The target is a bacterial DUF4383 domain-containing protein; the name marks a domain of unknown function. The binder is a 91-residue minibinder that meets it with two helices. Every verdict on binding here is deduced from modelled structures, and nothing has been measured.

Target sequence: MTSSKTFALVGGAAMLGMGIASFVPQLSVAPRKAGLPRLDIETSYGKFLGVFPLNVFNKVALTVFGAAGIAVSQLESERPAMLYARAVAFAMGPLAVLGAIPRTRTLFGKWPLFGAEVVAHGAFAAAGAVTGFRGNGVRQRARR
Starting binder sequence, the first template: DERRKYEEKEDEVVEDLDDETMEERDELMEELRKALKKFKKSDDDDDDDRDKLIKKIQKNFFKLLVIEFKVLVILIIIFLKFKKEKKKEKS

Structure prediction before any mutation:
Amino acid sequence: MTSSKTFALVGGAAMLGMGIASFVPQLSVAPRKAGLPRLDIETSYGKFLGVFPLNVFNKVALTVFGAAGIAVSQLESERPAMLYARAVAFAMGPLAVLGAIPRTRTLFGKWPLFGAEVVAHGAFAAAGAVTGFRGNGVRQRARR
Amino acid sequence: DERRKYEEKEDEVVEDLDDETMEERDELMEELRKALKKFKKSDDDDDDDRDKLIKKIQKNFFKLLVIEFKVLVILIIIFLKFKKEKKKEKS
């Protein structure tokens, strides 16, 4: 299994598992108890496992990123997994940057990007960038 | 041989997606780089100018996020297409 497919499978499974589990209300601390800031959209909003501030946008995104990762890991070619890893890098890198900036940590007041989300987005973005661009694509093109 | 056949089909289907997406990303990343440099160089004594830059940065990041979400959905669709194709060939 290539490094891109491994990232897609492992990262995808982690994100899908978290995405599905995050909809179980017993696993989240209520936003007022957790001291979370107010948002314009507080649907399903809470601090998952007492760590991750998530609302419905985070939870849907986790599920979609998770499903896509598992899906591309099952294809025969490595290119779909490379595209997935690149998409993770280009999506989660900006999200980590926005979360680290005080004025943008709740994108348009709707999306919690702060706290542990900065670290999670940054880690996944770094892994996606490494696996998506590490020269696997260059070596594959050179062999064509 | 059967694996190579599907590898080639999968590569063909994603080729246009890869090229088109990279062009859109490159345009947005250049705009973001310029906006972030302006923000880094801006003085703190003009909060209105910094607010405009932050909103521009957020808008461009949101556009990039929409692009990536489309890629993810398309990749899921491609997976489902080839899963069905493999199932038909087995029957």

The target site is mostly a greasy groove between helices, lined by Val64, Phe65, Ala68, Ala71, Leu83, Tyr84, Ala87, Phe90, Ala91, Pro94, Leu95 and Leu98. Polar and charged groups fringe it: Glu76, Ser77, Arg79 and Arg86 on one side, Arg103 and Thr104 on another, with Leu107, Phe108 and Trp111 nearby. Mutations are always in the binder. Each candidate is compared with the current template, which changes only when a candidate is predicted to beat it.

## Candidate 1: E68I/F79W

The E68I/F79W form of the binder is predicted to grip the target far less tightly, so the template stays. Both positions are on helix 2. Glu68 lies against target Ala87, Phe90 and Ala91, and Ile68 keeps all three contacts. Phe79 covers target Ala71, Gln74 and Leu75, and so does Trp79. The contacts at these two positions therefore don't explain the large drop.

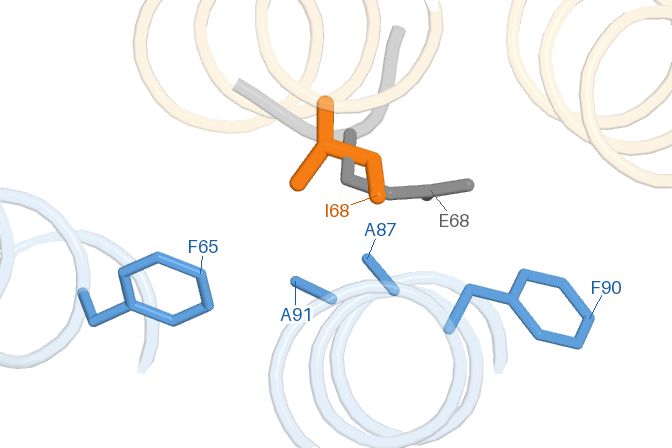
E68I in close-up, old side chain gray and new one orange, with target Phe65, Ala87, Phe90 and Ala91 in blue. Only one of the repeated predictions is pictured each time, with dashes for its possible hydrogen bonds; only those that persist from model to model count as bonds in the text.

## Candidate 2: E10D/E68D

With E10D/E68D, the binder is expected to bind the target less readily; the template is kept. On helix 1, Glu10 touches target Leu75, Glu76 and Ser77 and hydrogen-bonds to the backbone of the last two. Asp10 loses all of this, probably because its side chain is shorter. Asp68 holds its neighbours and adds a hydrogen bond to the backbone of target Ala91, which evidently doesn't compensate.

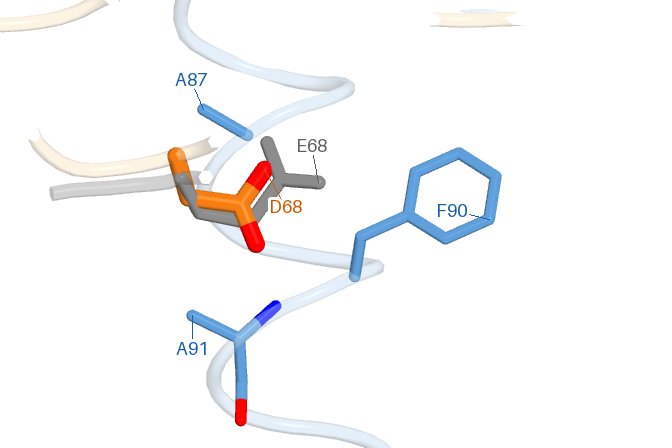
E68D beside target Ala87, Phe90 and Ala91.

## Candidate 3: E10Y/L75F

E10Y/L75F leaves the binder a weaker one by prediction, and the template stands. Tyr10 has no steady contact with the target, so the hydrogen bonds of Glu10 are gone again. On helix 2, Leu75 sits among target Val72, Pro80, Leu83 and Tyr84, and Phe75 touches the same four. The visible loss is at position 10, though the pair was not separated.

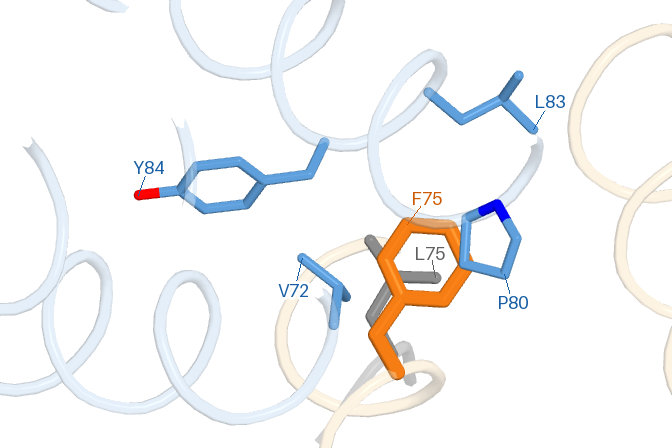
L75F among target Val72, Pro80, Leu83 and Tyr84.

## Candidate 4: R3K/E10Y/R25K/F79N

The R3K/E10Y/R25K/F79N form is modelled as gripping the target far less tightly, and none of it is carried forward. At the start of helix 1, Arg3 forms a salt bridge with target Glu76; Lys3 has no steady contact, and neither does Tyr10. Lys25 still lies on target Phe90. Asn79 keeps target Ala71, with a hydrogen bond to its backbone, but drops Gln74 and Leu75. A small polar side chain likely covers this greasy spot less well than Phe.

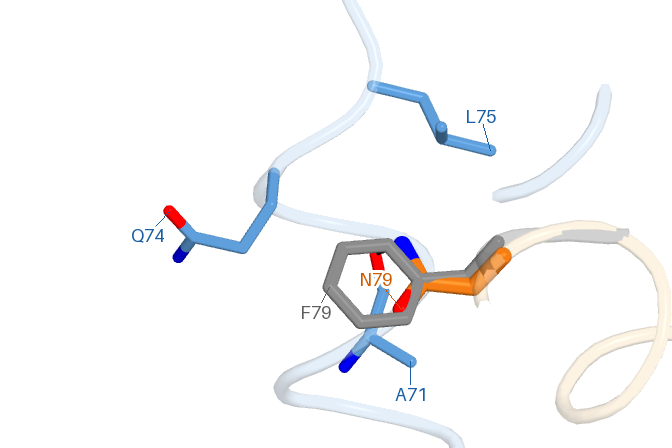
F79N near target Ala71, Gln74 and Leu75.

## Candidate 5: E23Y/D26Y

Carrying E23Y/D26Y, the binder is predicted to bind the target more readily, and it becomes the new template. Both residues are on helix 1, and neither original side chain has a steady contact. Tyr23 still has none, while Tyr26 lies against target Phe90. An aromatic ring probably suits that aromatic neighbour better than a charged Asp, though the two mutations were not tested apart.

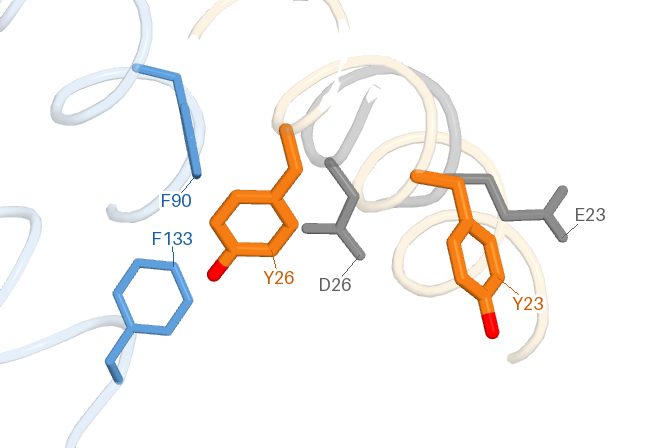
D26Y and E23Y with target Phe90 and Phe133.

## Candidate 6: E15A/L75G

E15A/L75G leaves the binder much weaker in the prediction; the template with Tyr23 and Tyr26 remains. Leu75 fills a pocket formed by target Val72, Pro80, Leu83 and Tyr84. Gly75, with no side chain, only grazes Pro80 and Leu83, which probably leaves a hole. On helix 1, Glu15 merely brushes target Arg79 in this template, and Ala15 loses even that.

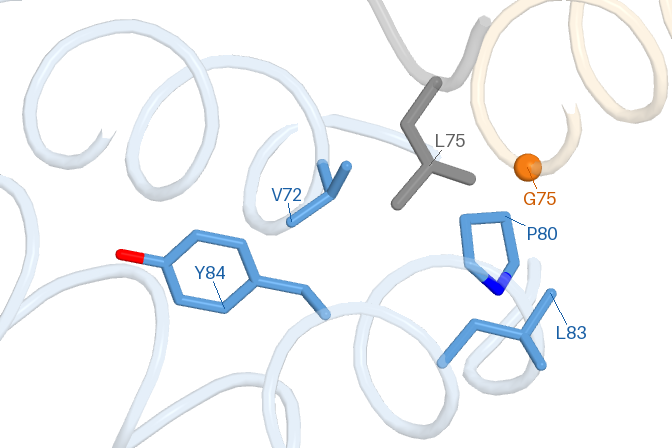
L75G beside target Val72, Pro80, Leu83 and Tyr84.

## Candidate 7: E30D/K55D/F61S/V71I

The E30D/K55D/F61S/V71I form is computed to grip the target more tightly, and all four mutations enter the template. Position 30, on helix 1, touches nothing before or after. On helix 2, Asp55 forms a salt bridge with target Arg103, where Lys55 had no contact; opposite charges plausibly help. Ile71 rests more firmly on target Leu83 than Val71 did. Ser61 keeps only Leu98, giving up the contacts of Phe61 with Pro94, Leu95 and Leu107. Which change matters most is unresolved.

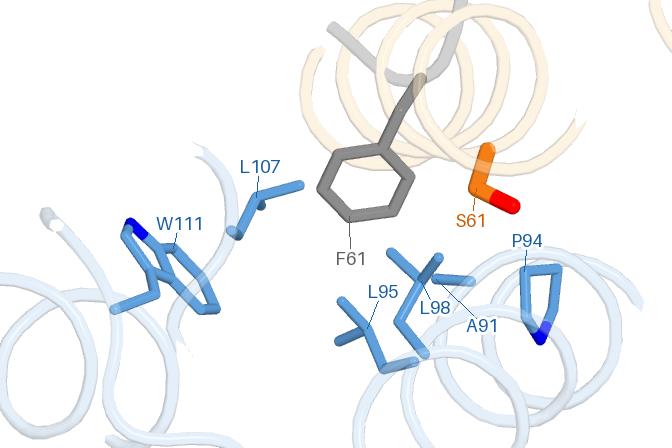
F61S near target Ala91, Pro94, Leu95, Leu98, Leu107 and Trp111.

## Candidate 8: D11E/L32Y/F62I/L64F

With D11E/L32Y/F62I/L64F, the binder is expected to bind the target less readily, so the template holds. Glu11 keeps Asp11's hydrogen bond to target Ser77 and its contact with Arg79. Tyr32 adds Val97 to Pro94, and Phe64 adds Pro94 to Phe90. Ile62, however, only skims target Leu107 and Phe108, where Phe62 sat firmly on Phe108. That smaller, non-aromatic side chain may be part of the cost.

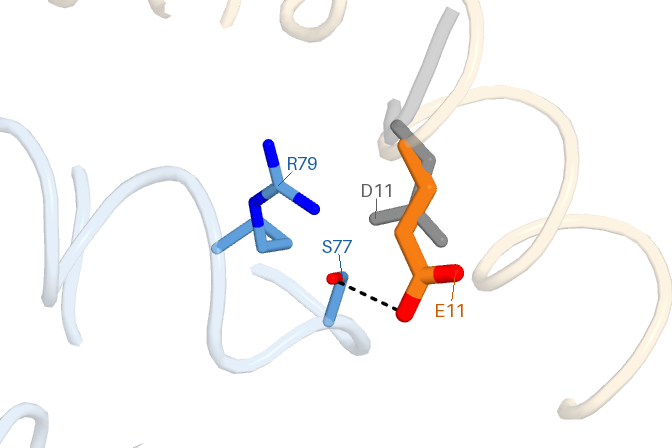
D11E with target Ser77 and Arg79.

## Candidate 9: M29E/R33E/K59T

M29E/R33E/K59T leaves the binder a weaker one by prediction, and the template is unchanged. Met29, on helix 1, covers target Phe90 and Pro94; Glu29 retains only Phe90. A charged group probably fits this greasy patch poorly. Positions 33 on helix 1 and 59 on helix 2 have no steady contact in either form.

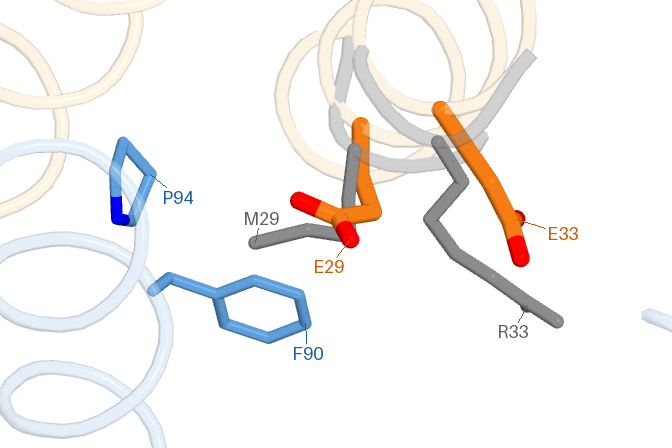
M29E and R33E by target Phe90 and Pro94.

## Candidate 10: E7K/E10I

The E7K/E10I form is predicted to grip the target less tightly; the template stays. Glu7 touches target Glu76 and Ser77, while Lys7 keeps only Ser77. Ile10 reaches target Leu75 and Pro80 but cannot form the side-chain hydrogen bonds Glu10 made to the backbone of Glu76 and Ser77. Losing those polar links likely outweighs the added greasy contact.

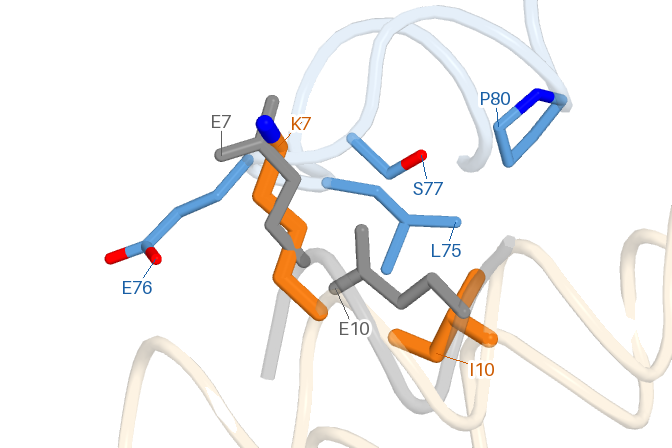
E10I and E7K with target Leu75, Glu76, Ser77 and Pro80.

## Candidate 11: V14I/D51P/F69W/F79L

Bearing V14I/D51P/F69W/F79L, the binder is modelled to bind the target far less readily, and the template is retained. Ile14 keeps Val14's contacts with target Arg79, Pro80 and Leu83. Pro51 loses Asp51's salt bridge with target Arg103, as an uncharged residue must. Trp69 adds Ala61 and Phe65 to Val64, while Leu79 lets go of Gln74. The whole pose also shifts, so no single mutation can be blamed.

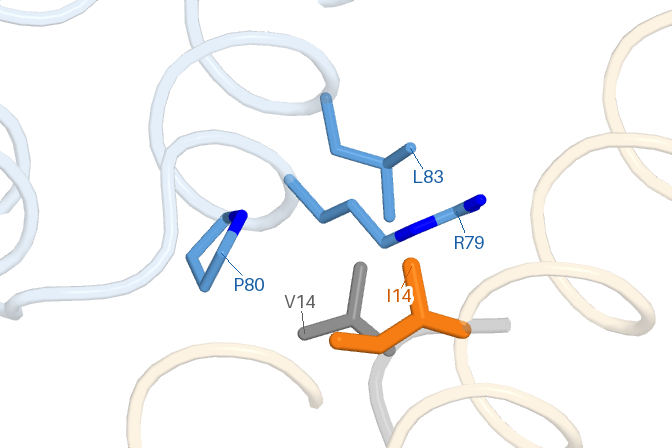
V14I against target Arg79, Pro80 and Leu83.

## Candidate 12: E7K/Y26D/Q58E/E68G

E7K/Y26D/Q58E/E68G leaves the binder much weaker in the prediction; the template survives. In the template, Tyr26 lies on target Phe90, and Gln58 on helix 2 touches Leu98, Thr104, Leu107 and Phe108, with a hydrogen bond to the backbone of Phe108. The model cannot place this candidate reliably on the target, so its new contacts can't be read. Asp26 does return a charge beside an aromatic ring, one possible contributor.

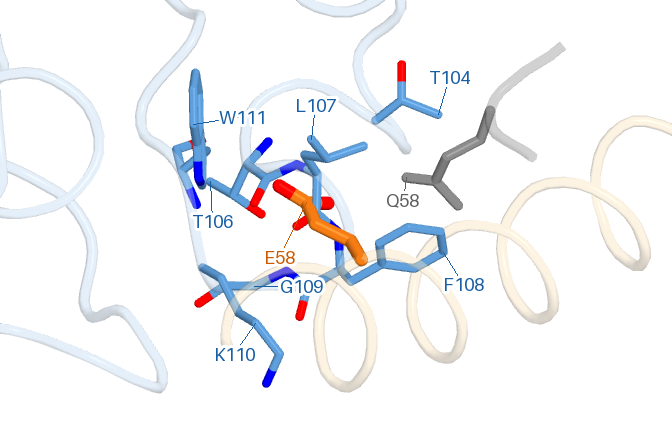
Q58E, laid onto the template's pose, near target Thr104, Thr106, Leu107, Phe108, Gly109, Lys110 and Trp111.

## Candidate 13: E10R/E15W/Y26W/F62I

The E10R/E15W/Y26W/F62I form is computed to grip the target less tightly, and the template is kept. Arg10 only grazes the surface that Glu10 held. Trp15 lies on target Arg79 and Arg139, but the salt bridge between Glu15 and Arg79 is gone. Trp26 keeps Phe90 and gains Phe133, while Ile62 again has only light contact. Swapping negative charges for Arg and Trp on this edge probably costs polar pairing.

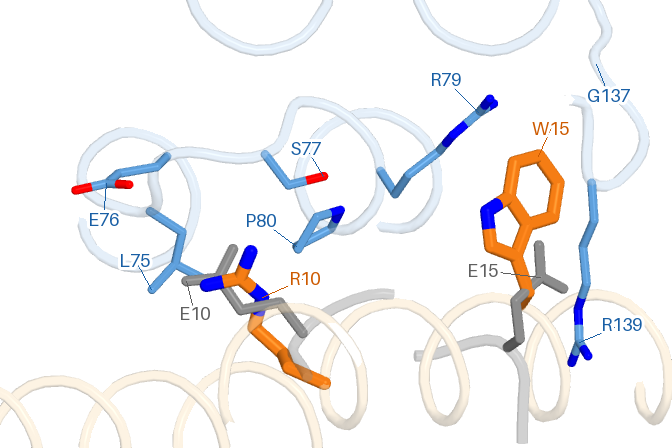
E10R and E15W around target Leu75, Glu76, Ser77, Arg79, Pro80, Gly137 and Arg139.

## Candidate 14: F62L/F69W/F79L

With F62L/F69W/F79L, all on helix 2, the binder is expected to bind the target far less readily, so the template stands. Leu62 touches both Leu107 and Phe108 of the target, and Trp69 again gains Ala61 and Phe65. Leu79 loses Gln74, perhaps because it is smaller than Phe. That modest loss doesn't fully explain so large a drop.

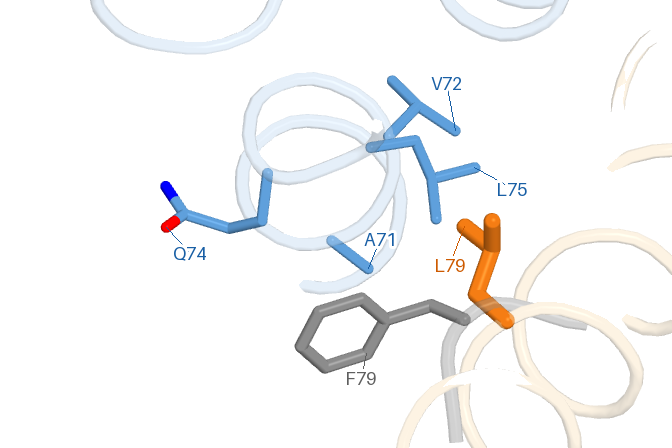
F79L with target Ala71, Val72, Gln74 and Leu75.

## Candidate 15: E15N/Y26F/L32A

E15N/Y26F/L32A, all on helix 1, leaves the binder much weaker by prediction; the template remains. Asn15 hydrogen-bonds to target Arg79 but, being uncharged, cannot keep Glu15's salt bridge. Phe26 holds Phe90 and adds Phe133. Ala32 is too short to keep Leu32's contact with target Pro94. The losses at 15 and 32 are plausible causes, but they come together.

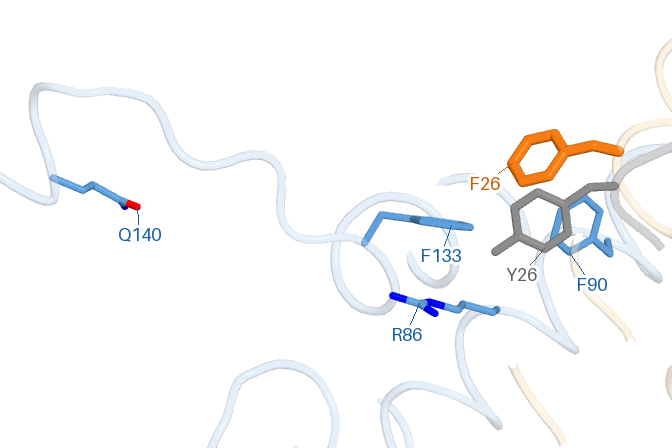
Y26F near target Arg86, Phe90, Phe133 and Gln140.

## Candidate 16: L72P/F79Y

The L72P/F79Y form is predicted to grip the target less tightly, and the template persists. Leu72, midway along helix 2, nestles against target Phe65, Ala68 and Tyr84. Pro72 keeps Phe65 and gains Val64 but loses the other two. Proline also tends to disrupt a helix, a likely handicap here. Tyr79 preserves all of Phe79's contacts.

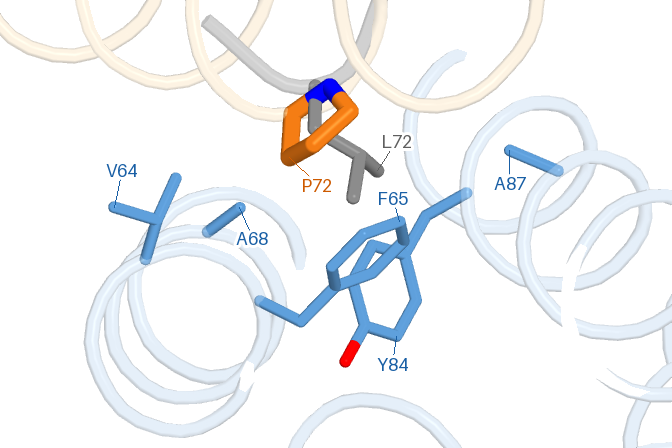
L72P with target Val64, Phe65, Ala68, Tyr84 and Ala87.

## Candidate 17: I57V/L72Y/F82G/K86L

Given I57V/L72Y/F82G/K86L, all on helix 2, the binder is modelled to bind the target far less readily; nothing is carried forward. Tyr72 keeps Leu72's contacts and adds Ala87 and Val88, with a hydrogen bond to the backbone of Val88. Val57 and Gly82 give up only light touches. Leu86, lacking a charge, loses Lys86's salt bridge with target Glu76, which may contribute.

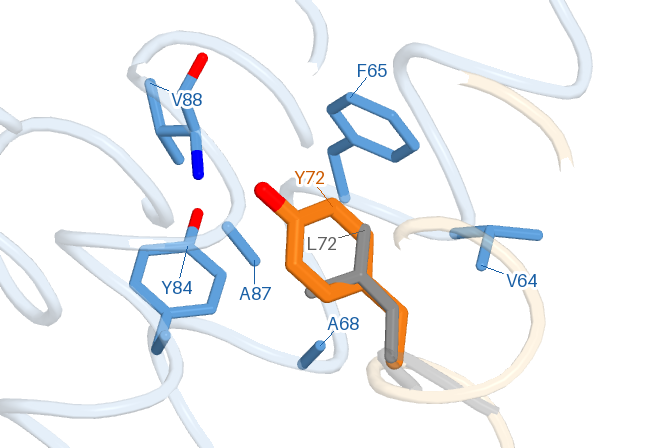
L72Y among target Val64, Phe65, Ala68, Tyr84, Ala87 and Val88.

## Candidate 18: E10Y/E68H/L72Y

E10Y/E68H/L72Y leaves the binder much weaker in the prediction, and the template holds. Tyr72 makes the same extra contacts as before, and His68 stays on Ala87, Phe90 and Ala91. Tyr10 once more has no steady contact, so the hydrogen bonds to the backbone of Glu76 and Ser77 vanish. That is the clearest local loss, though not a proven cause.

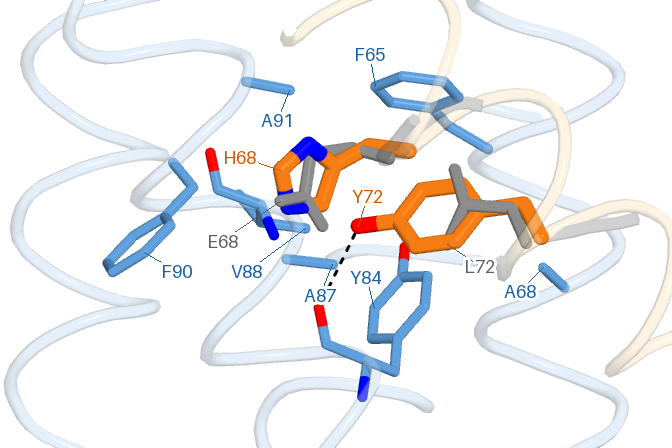
L72Y and E68H with target Phe65, Ala68, Tyr84, Ala87, Val88, Phe90 and Ala91.

## Candidate 19: E12K/L65F/I77K

The E12K/L65F/I77K form is computed to grip the target more tightly, and it replaces the template. Lys12 on helix 1 and Lys77 on helix 2 have no steady contact, like the residues they replace. Leu65 on helix 2 touches target Leu95 and Trp111; the binder's new Phe65 keeps both and adds the target's own Phe65 and Ala91. A larger aromatic side chain probably fills this greasy region better.

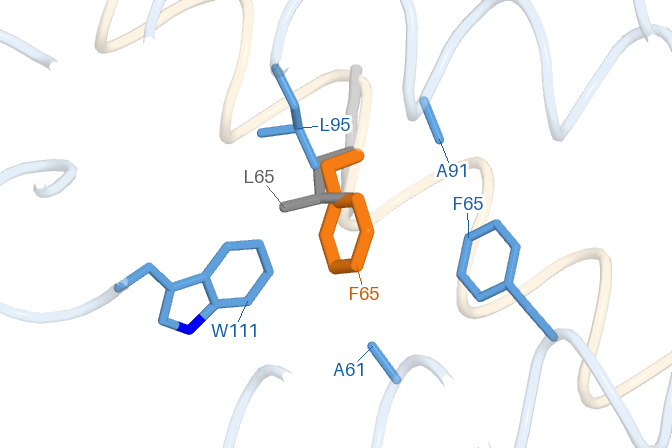
L65F near target Ala61, Phe65, Ala91, Leu95 and Trp111.

## The final design

This last template is the overall best, predicted to bind far better than the starting design. It combines E23Y/D26Y, E30D/K55D/F61S/V71I and E12K/L65F/I77K.

Final binder sequence: DERRKYEEKEDKVVEDLDDETMYERYELMDELRKALKKFKKSDDDDDDDRDKLIDKIQKNSFKLFVIEFKILVILIKIFLKFKKEKKKEKS

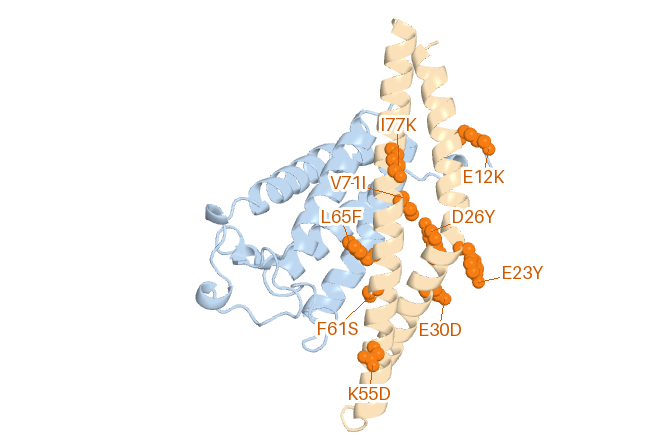
The whole final complex, with the target pale blue, the binder pale orange, and the side chains that differ from the start shown as orange spheres.

## What this target wants from a binder

The predictions favor a greasy helix 2 in the groove. Position 75 calls for a side chain that fills its pocket: Leu is the best seen, and Gly looks especially poor. Leu72 and Phe79 also look worth keeping, since every candidate that altered them fell, even when contacts were preserved or gained. Position 65 appears to favor Phe. Position 26, on helix 1, seems to want an aromatic residue near target Phe90; Tyr is in the best design, while Phe and Trp appeared only in weaker combinations.

Around the rim, charge and reach matter. Glu10 is the most consistent lesson: Asp, Tyr, Ile and Arg all lose its hydrogen bonds, and every candidate carrying them is predicted to be worse. Arg3 and Lys86 suit target Glu76, Glu15 suits Arg79, and Asp51 and Asp55 suit Arg103.

The predictions advise against charge at position 29, proline within helix 2, and shortened side chains where the groove needs filling. Extra contacts alone are no guarantee, as Tyr72 and Trp69 show. Because every candidate combined mutations, these remain preferences to test one at a time.